Designing a minibinder against a DUF6875 domain

The surface this binder covers is made largely of loops, with nonpolar side chains at its centre and arginines and short stretches of helix on either side. It belongs to the target, a DUF6875 domain-containing protein from Streptosporangiaceae. Every structure and outcome here is computed, and none rests on a binding measurement.

Target sequence: MIRHPDRDDLVLFEMGDLGLTPPPEAAGHLPVLRTVREWMGDYLCRPLPELGRRGAVCPYTSTSMDKGRTFLAVRPGHPADPEEVVHSVRPYREWFMRLAPAGEALSIYTTLMILFPDARREDLPAIDAAQAALKASYVSEGLMIGEFHPGPPDKPGLWNPDLRPLSSPVAMLVIRRMVATDFPFLRDDDDHVRSYLSWFGDEVPSHLRESVRAAAESLS

The starting binder is a helical protein of 64 residues: MTEEEKKFKPVLIYLAILIAFGGGEVEDLGKYFEKEELKKLLKFLKKNKKKYPNQLDIVKYYFK

This is the structural model for those sequences.
Amino acid sequence: MIRHPDRDDLVLFEMGDLGLTPPPEAAGHLPVLRTVREWMGDYLCRPLPELGRRGAVCPYTSTSMDKGRTFLAVRPGHPADPEEVVHSVRPYREWFMRLAPAGEALSIYTTLMILFPDARREDLPAIDAAQAALKASYVSEGLMIGEFHPGPPDKPGLWNPDLRPLSSPVAMLVIRRMVATDFPFLRDDDDHVRSYLSWFGDEVPSHLRESVRAAAESLS
Amino acid sequence: MTEEEKKFKPVLIYLAILIAFGGGEVEDLGKYFEKEELKKLLKFLKKNKKKYPNQLDIVKYYFK
Repeated sequence: MIRHPDRDDLVLFEMGDLGLTPPPEAAGHLPVLRTVREWMGDYLCRPLPELGRRGAVCPYTSTSMDKGRTFLAVRPGHPADPEEVVHSVRPYREWFMRLAPAGEALSIYTTLMILFPDARREDLPAIDAAQAALKASYVSEGLMIGEFHPGPPDKPGLWNPDLRPLSSPVAMLVIRRMVATDFPFLRDDDDHVRSYLSWFGDEVPSHLRESVRAAAESLS
Repeated sequence: MTEEEKKFKPVLIYLAILIAFGGGEVEDLGKYFEKEELKKLLKFLKKNKKKYPNQLDIVKYYFK
């Protein structure tokens, strides 16, 4: 567990805190924290052989957990108002940047997961709206903020009624560093493309090179 | 899902995970899906490129 340097009310739980001797601050949240840990192991860290995928669903999650780079925040209450969600999430961006400085080897494995355990199905659009409102300020710093929850994905080409790649048992916003395979999430906004190019330049996956080049050439 | 999307459902699921998490290999498509199915998918993606630009990038690259 780590405490925010300036906010005594803000803590981040680590994987080691969910074991036999949890800190007092975690005691009321242990069921939800352990549910998320199990979901990470059972979904993000495993292959999907029934769909032909041999590698882990997420290539970063296993190393994140093993290296102690997974951080969990709990935000109680109903996240029904996107502006209140944005406000409650605001302290975590700068905190994340201190935990995961640009250029450090472990920073691409560092993840900060902001959990909303009391979120109802009717609250999920406010989480989606909050993510959309936060995205520009994260991308400008070489970061990503993404939503996971029981609802359908809001992004083109990620929708699948039988499998939802961004599905989770607990609604959350996840902060991480941008990686070169993030171009699909950035391609429709010129400022996002500019940020992507500034971070990766020519270091892009081969299947994205043509589209990244075309996006760069269309910038005014 | 449309009826055409249902025809390509297993490939579209595979592509959704590849796009969302950046894992897996584009070269692996041929290990799990028939080349003729992927050619039909490519035609479908080109007709619907505004809806499926990321899937189109992957399948186009596979056939290069």

Each variant is made from the template, meaning the best design so far, and is compared with it. Substitutions always refer to the binder.

1. Would Ala16Pro be predicted to bind better or worse than the template, given that Ala16, in the first helix, only grazes the target's Gly157, Leu158 and Pro165? Far worse, and the template stays. The variant yields no reliable model of the complex. Proline lacks the backbone NH needed for helical hydrogen bonding, so it probably distorts a helix that supplies much of the interface.

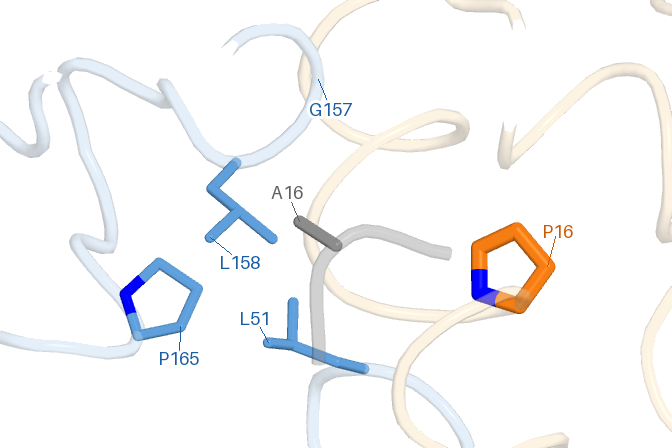
Ala16Pro is laid onto the template's pose near the target's Leu51, Gly157, Leu158 and Pro165, with the old side chain gray, the new one orange and target residues blue. Only one of the repeated predictions is pictured each time, with dashes for its possible hydrogen bonds; the discussion ignores those that don't recur across predictions.

2. How does Ala16Met+Gly23Thr affect complex formation, when Ala16 makes only those light contacts and the backbone of Gly23, in a loop, hydrogen-bonds to the target's Arg53? It is predicted to be about unaffected, so neither substitution is kept. Met16 lies against the target's Leu158, Trp159, Asn160, Leu163 and Pro165, while Thr23 bonds to the backbone of target Val57 instead of Arg53. However, the binder's Tyr14, Ile17 and Ala20 each lose some packing, so gains and losses may cancel.

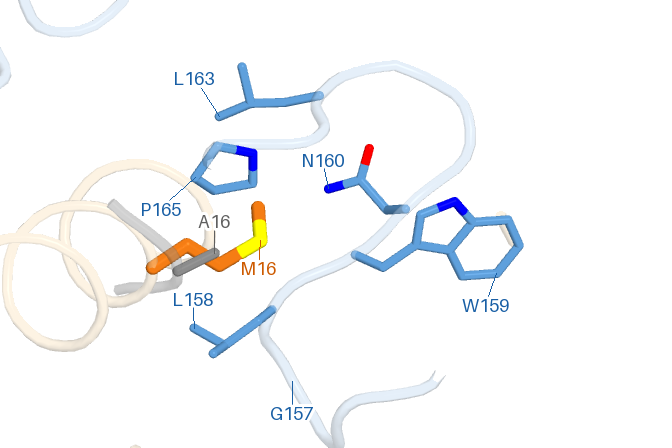
Ala16Met is shown with the target's Gly157, Leu158, Trp159, Asn160, Leu163 and Pro165.

3. Is Asn54Lys worth adopting, where Asn54, in the fourth helix, rests on the target's Pro184 and hydrogen-bonds to its Arg187? No, predicted binding declines sharply. No convincing bound arrangement emerges. Asparagine can accept a hydrogen bond from arginine, whereas the longer lysine side chain cannot, and its positive charge is likely to be repelled.

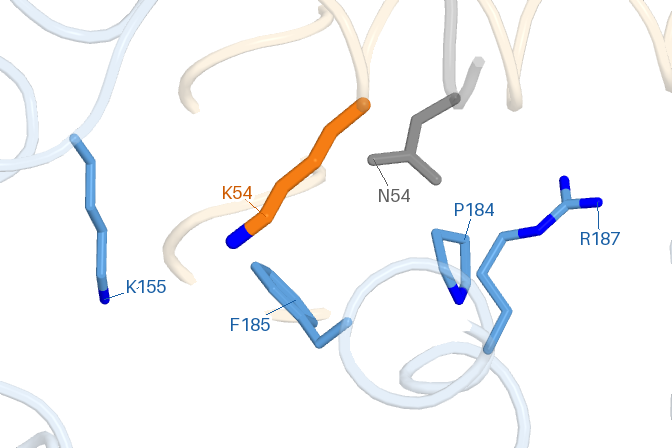
Asn54Lys is shown with the target's Lys155, Pro184, Phe185 and Arg187.

4. What is the call on Tyr32Asp, which replaces a second-helix residue that packs against and hydrogen-bonds to both the target's Arg54 and the backbone at its Gly52? Keep it; predicted binding improves, and this variant becomes the template. Asp32 still touches Gly52 and forms a salt bridge with Arg54. A negative charge plausibly suits this arginine, especially with the binder's Lys31 nearby, although it need not be an advantage in every sequence background.

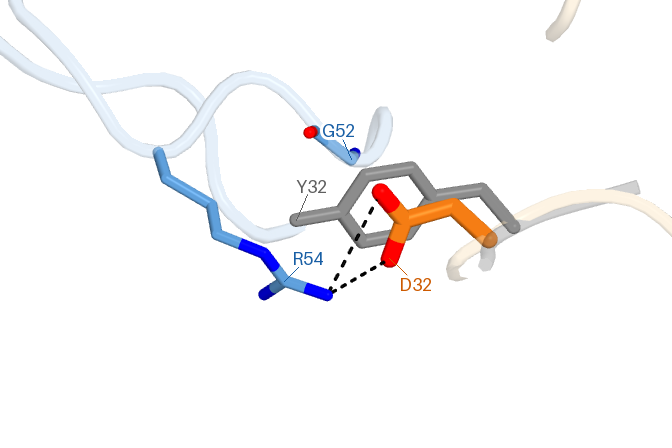
Tyr32Asp is shown with the target's Gly52 and Arg54.

5. Is Ile19Leu+Tyr61Gln expected to keep, gain or lose binding, given that Ile19, in the first helix, sits against the target's Leu158 and Pro184, and Tyr61, in the fourth, against its Ser206 and His207? It is likely to lose binding, and is dropped. Leu19 retains only Pro184, and Gln61 trades the ring's packing for a hydrogen bond to the Ser206 backbone. The binder's Gln55 also loses its bond to the backbone of target Gly157. Reduced packing may be the cause, but the two substitutions cannot be judged separately.

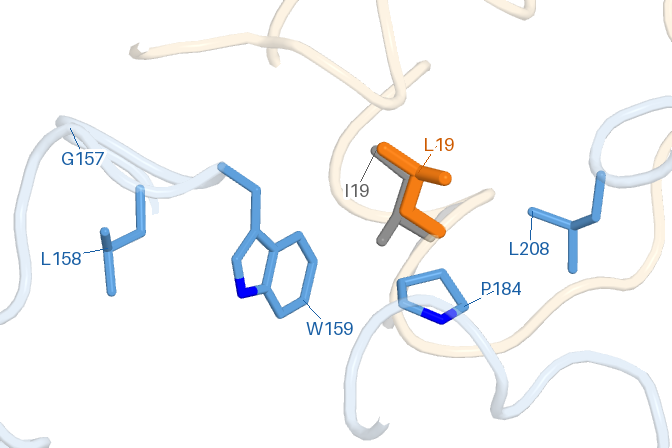
Ile19Leu is shown with the target's Gly157, Leu158, Trp159, Pro184 and Leu208.

6. Does predicted binding go down with Ala16Lys+Lys64Ala, where Ala16 brushes the target's Leu158 and Pro165, and the terminal Lys64 forms a salt bridge with its Glu210? Yes, it goes down, and the template stands. Lys16 hydrogen-bonds to the target backbone at Leu158, Trp159 and Leu163 and packs along that loop, while Ala64 has no lasting contact. The cost of partly burying a charge, the lost salt bridge, or both may outweigh the new bonds.

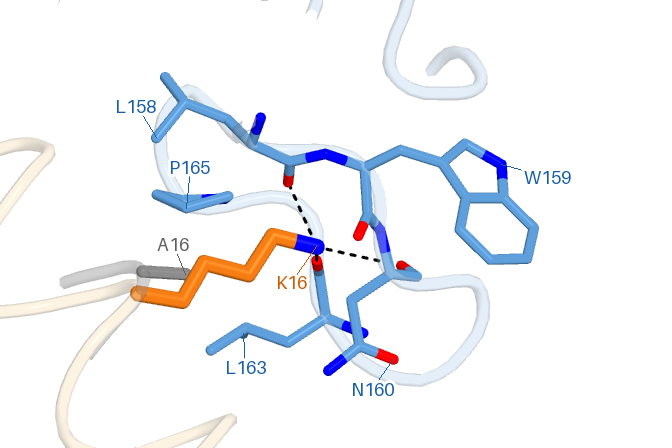
Ala16Lys is shown with the target's Leu158, Trp159, Asn160, Leu163 and Pro165.

7. Would Phe21Val bind better or worse, given that Phe21, in the first helix, nestles among the target's Leu44, Val57, Cys58, Phe148, Pro165 and Leu166? It is predicted to bind far worse, and is set aside. Val21 reaches only Val57 and Cys58, and hydrogen bonds from the binder's Gly22 and Gln55 also disappear. Valine is nonpolar too, but seems much too small to fill the pocket that the phenyl ring occupies.

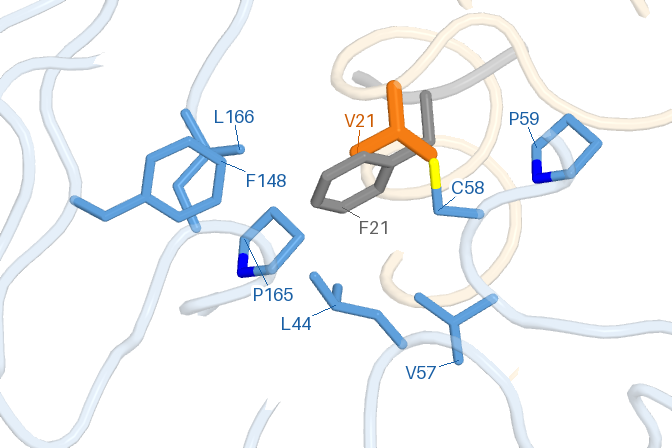
Phe21Val is shown with the target's Leu44, Val57, Cys58, Pro59, Phe148, Pro165 and Leu166.

8. What happens to complex formation with Pro10Phe+Gln55Leu, when Pro10, in the first helix, skims the target's Leu51 and Gln55, in the fourth, hydrogen-bonds to the backbone of its Gly157? It is predicted to be strongly disfavoured, so the pair is discarded. The binder finds no dependable position on the target. A bulky ring might disturb the first helix's fit, and a leucine side chain cannot hydrogen-bond, but either could be responsible.

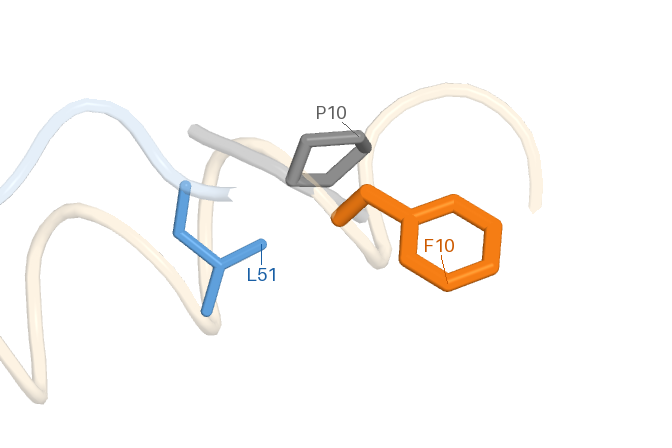
Pro10Phe is laid onto the template's pose beside the target's Leu51.

9. Is Leu18Met+Tyr61His worth adopting, where Leu18, in the first helix, just reaches the target's Arg53 and Tyr61 leans on its Ser206 and His207? Yes, predicted binding improves, and both substitutions enter the template. Each new residue touches much what the old one did. Elsewhere, the binder's Lys60 gains a salt bridge with target Glu210, while its Gly22 loses a backbone bond to Arg53. The salt bridge may help, but the contacts do not clearly explain the gain or assign it to either substitution.

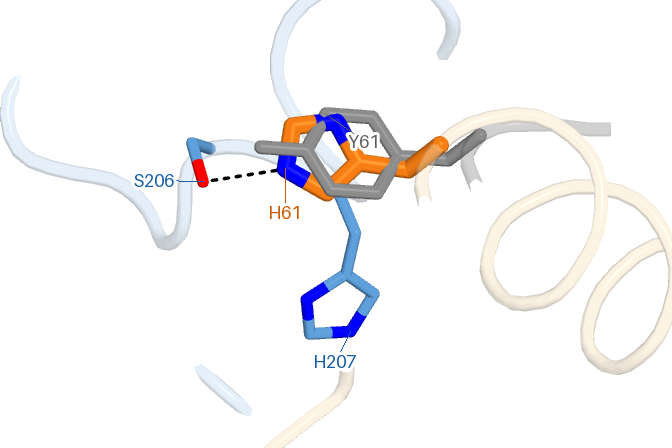
Tyr61His is shown with the target's Ser206 and His207.

10. What is the call on Val11Ile+Asp32Tyr, given that Val11, in the first helix, has no persistent target contact, and Asp32 touches the target's Gly52 and pairs with its Arg54? Indifferent; predicted binding is about flat, so the template keeps Val11 and Asp32. Ile11 also stays clear of the target, and Tyr32 packs against Arg54 in place of the salt bridge. This tempers the lesson of variant 4: aspartate's advantage may depend on the surrounding sequence, or Ile11 may indirectly offset its loss.

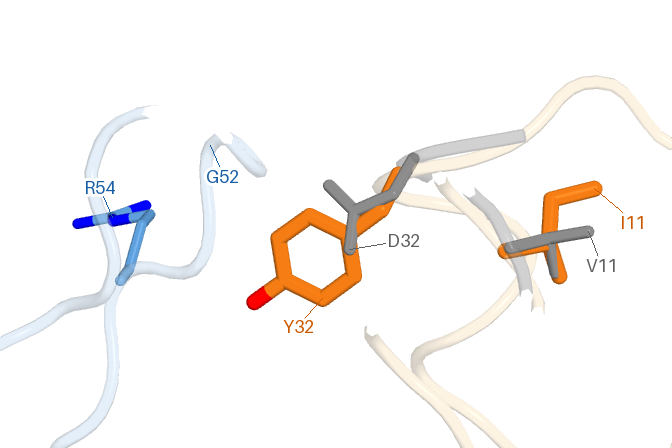
Val11Ile+Asp32Tyr is shown with the target's Gly52 and Arg54.

11. Is Ile17Ser+His61Tyr expected to keep, gain or lose binding, when Ile17, in the first helix, contacts the target's Leu48, Arg53, Val57 and Leu163, and His61 contacts its Ser206 and His207? It is likely to gain binding, and becomes the template. Ser17 touches target Leu51 and hydrogen-bonds to Arg53, while Tyr61 keeps the same partners as histidine. The binder's Glu5, Phe21 and Asp32 each shed a contact. A small hydroxyl side chain may suit the space beside Arg53 better than a branched hydrocarbon, though this pair alone cannot establish that.

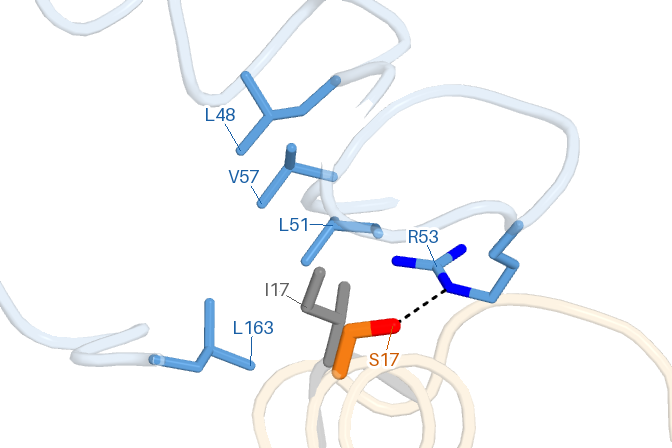
Ile17Ser is shown with the target's Leu48, Leu51, Arg53, Val57 and Leu163.

12. Does predicted binding go down with Asn54Gln+Tyr61Ser, which alters the residue engaging the target's Pro184 and Arg187 along with the ring lying on its Ser206 and His207? Yes, steeply, and neither substitution is carried forward. Gln54 still touches Pro184 and bonds to Arg187, now packing against it too, while Ser61 retains only His207. Losing the ring is a plausible cause, consistent with variant 5, but glutamine's extra length may also strain the fit.

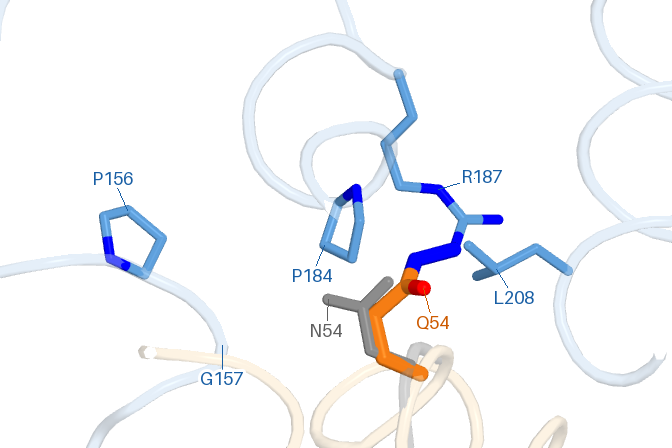
Asn54Gln is shown with the target's Pro156, Gly157, Pro184, Arg187 and Leu208.

13. Would Tyr61His alone bind better or worse than the template, in which Tyr61 packs against the target's Ser206 and His207? Neither; it is predicted to bind about the same, and Tyr61 stays. His61 covers the same two residues, so either ring appears to serve. Because this variant differs from the template preceding variant 11 only by Ile17Ser, it points to serine as the source of that gain. It also hints, less directly, that Leu18Met matters in variant 9.

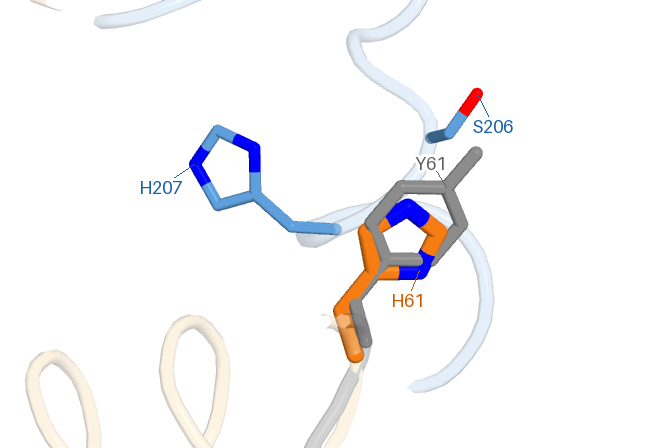
Tyr61His is shown with the target's Ser206 and His207.

14. How does Leu12Glu+Asp57Glu affect complex formation, when Leu12, in the first helix, grazes the target's Asn160, and Asp57, in the fourth, forms a salt bridge with its Arg187 and a hydrogen bond with its Ser211? It is predicted to be strongly disfavoured, leaving the template unchanged. No trustworthy model of the complex results. Glu57 keeps the charge but may be too long to satisfy both partners, while Glu12 could upset the binder's own nonpolar packing. Their effects are not separated.

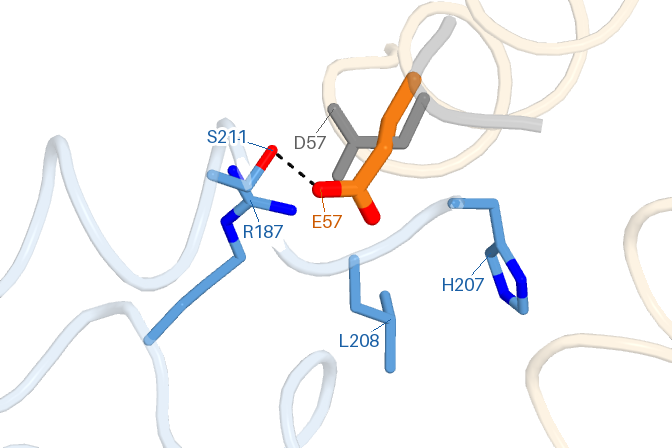
Asp57Glu is shown with the target's Arg187, His207, Leu208 and Ser211.

15. Is Gly24Glu worth adopting, where Gly24, in the loop after the first helix, makes only faint contact with the target's Arg53? No, predicted binding declines greatly. Glu24 hydrogen-bonds to the target backbone at Arg54 and Gly55, while the binder's Ser17 loses touch with target Leu51. These contacts hardly explain so large a drop. The turn may need backbone angles that glycine adopts most easily.

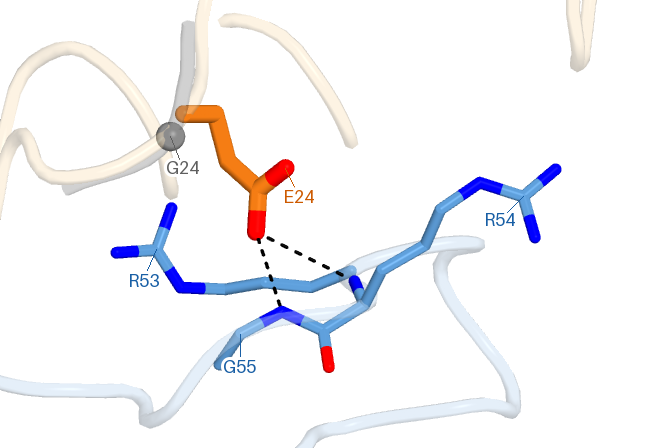
Gly24Glu is shown with the target's Arg53, Arg54 and Gly55.

The best design overall is variant 11, which carries Ile17Ser+Leu18Met+Tyr32Asp relative to the start. It is predicted to bind far better than the starting design, with a confidently modelled interface.

Its sequence is: MTEEEKKFKPVLIYLASMIAFGGGEVEDLGKDFEKEELKKLLKFLKKNKKKYPNQLDIVKYYFK

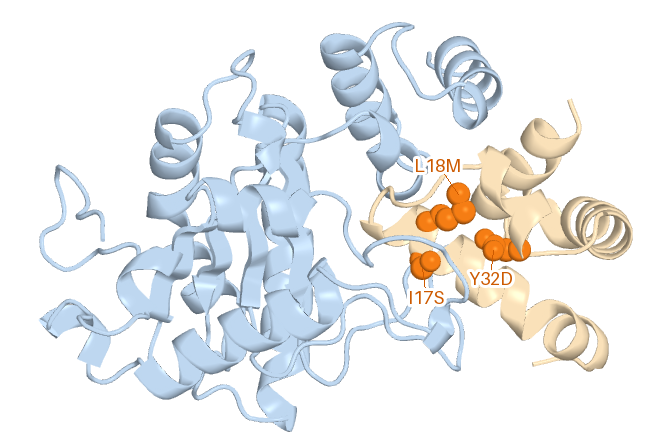
The whole final complex is shown with the target pale blue, the binder pale orange and the side chains that differ from the start as orange spheres.

What does this target want from a binder? The predictions favor a large aromatic side chain at binder position 21, filling the pocket around the target's Leu44, Val57, Phe148 and Pro165, with the binder's Ile13, Ile19 and Ala20 providing nonpolar packing nearby. Beside the target's Arg53 they favor a small hydrogen-bonding serine at position 17. Aspartate at position 32 suits target Arg54, though tyrosine can do comparably, and Met18 is retained without a clear structural explanation.

On the fourth helix, the predictions favor keeping the binder's short polar Asn54 and Asp57 against target Arg187, and a tyrosine or histidine ring at position 61 against target Ser206 and His207. They argue against proline at position 16, a small residue at 21, lysine at 54 and glutamate in place of Gly24. Lengthening the side chains at 54 or 57 and removing the ring at 61 also look risky, although those substitutions are tested only in pairs. Extra contacts alone, as at positions 16 and 24, do not ensure better predicted binding.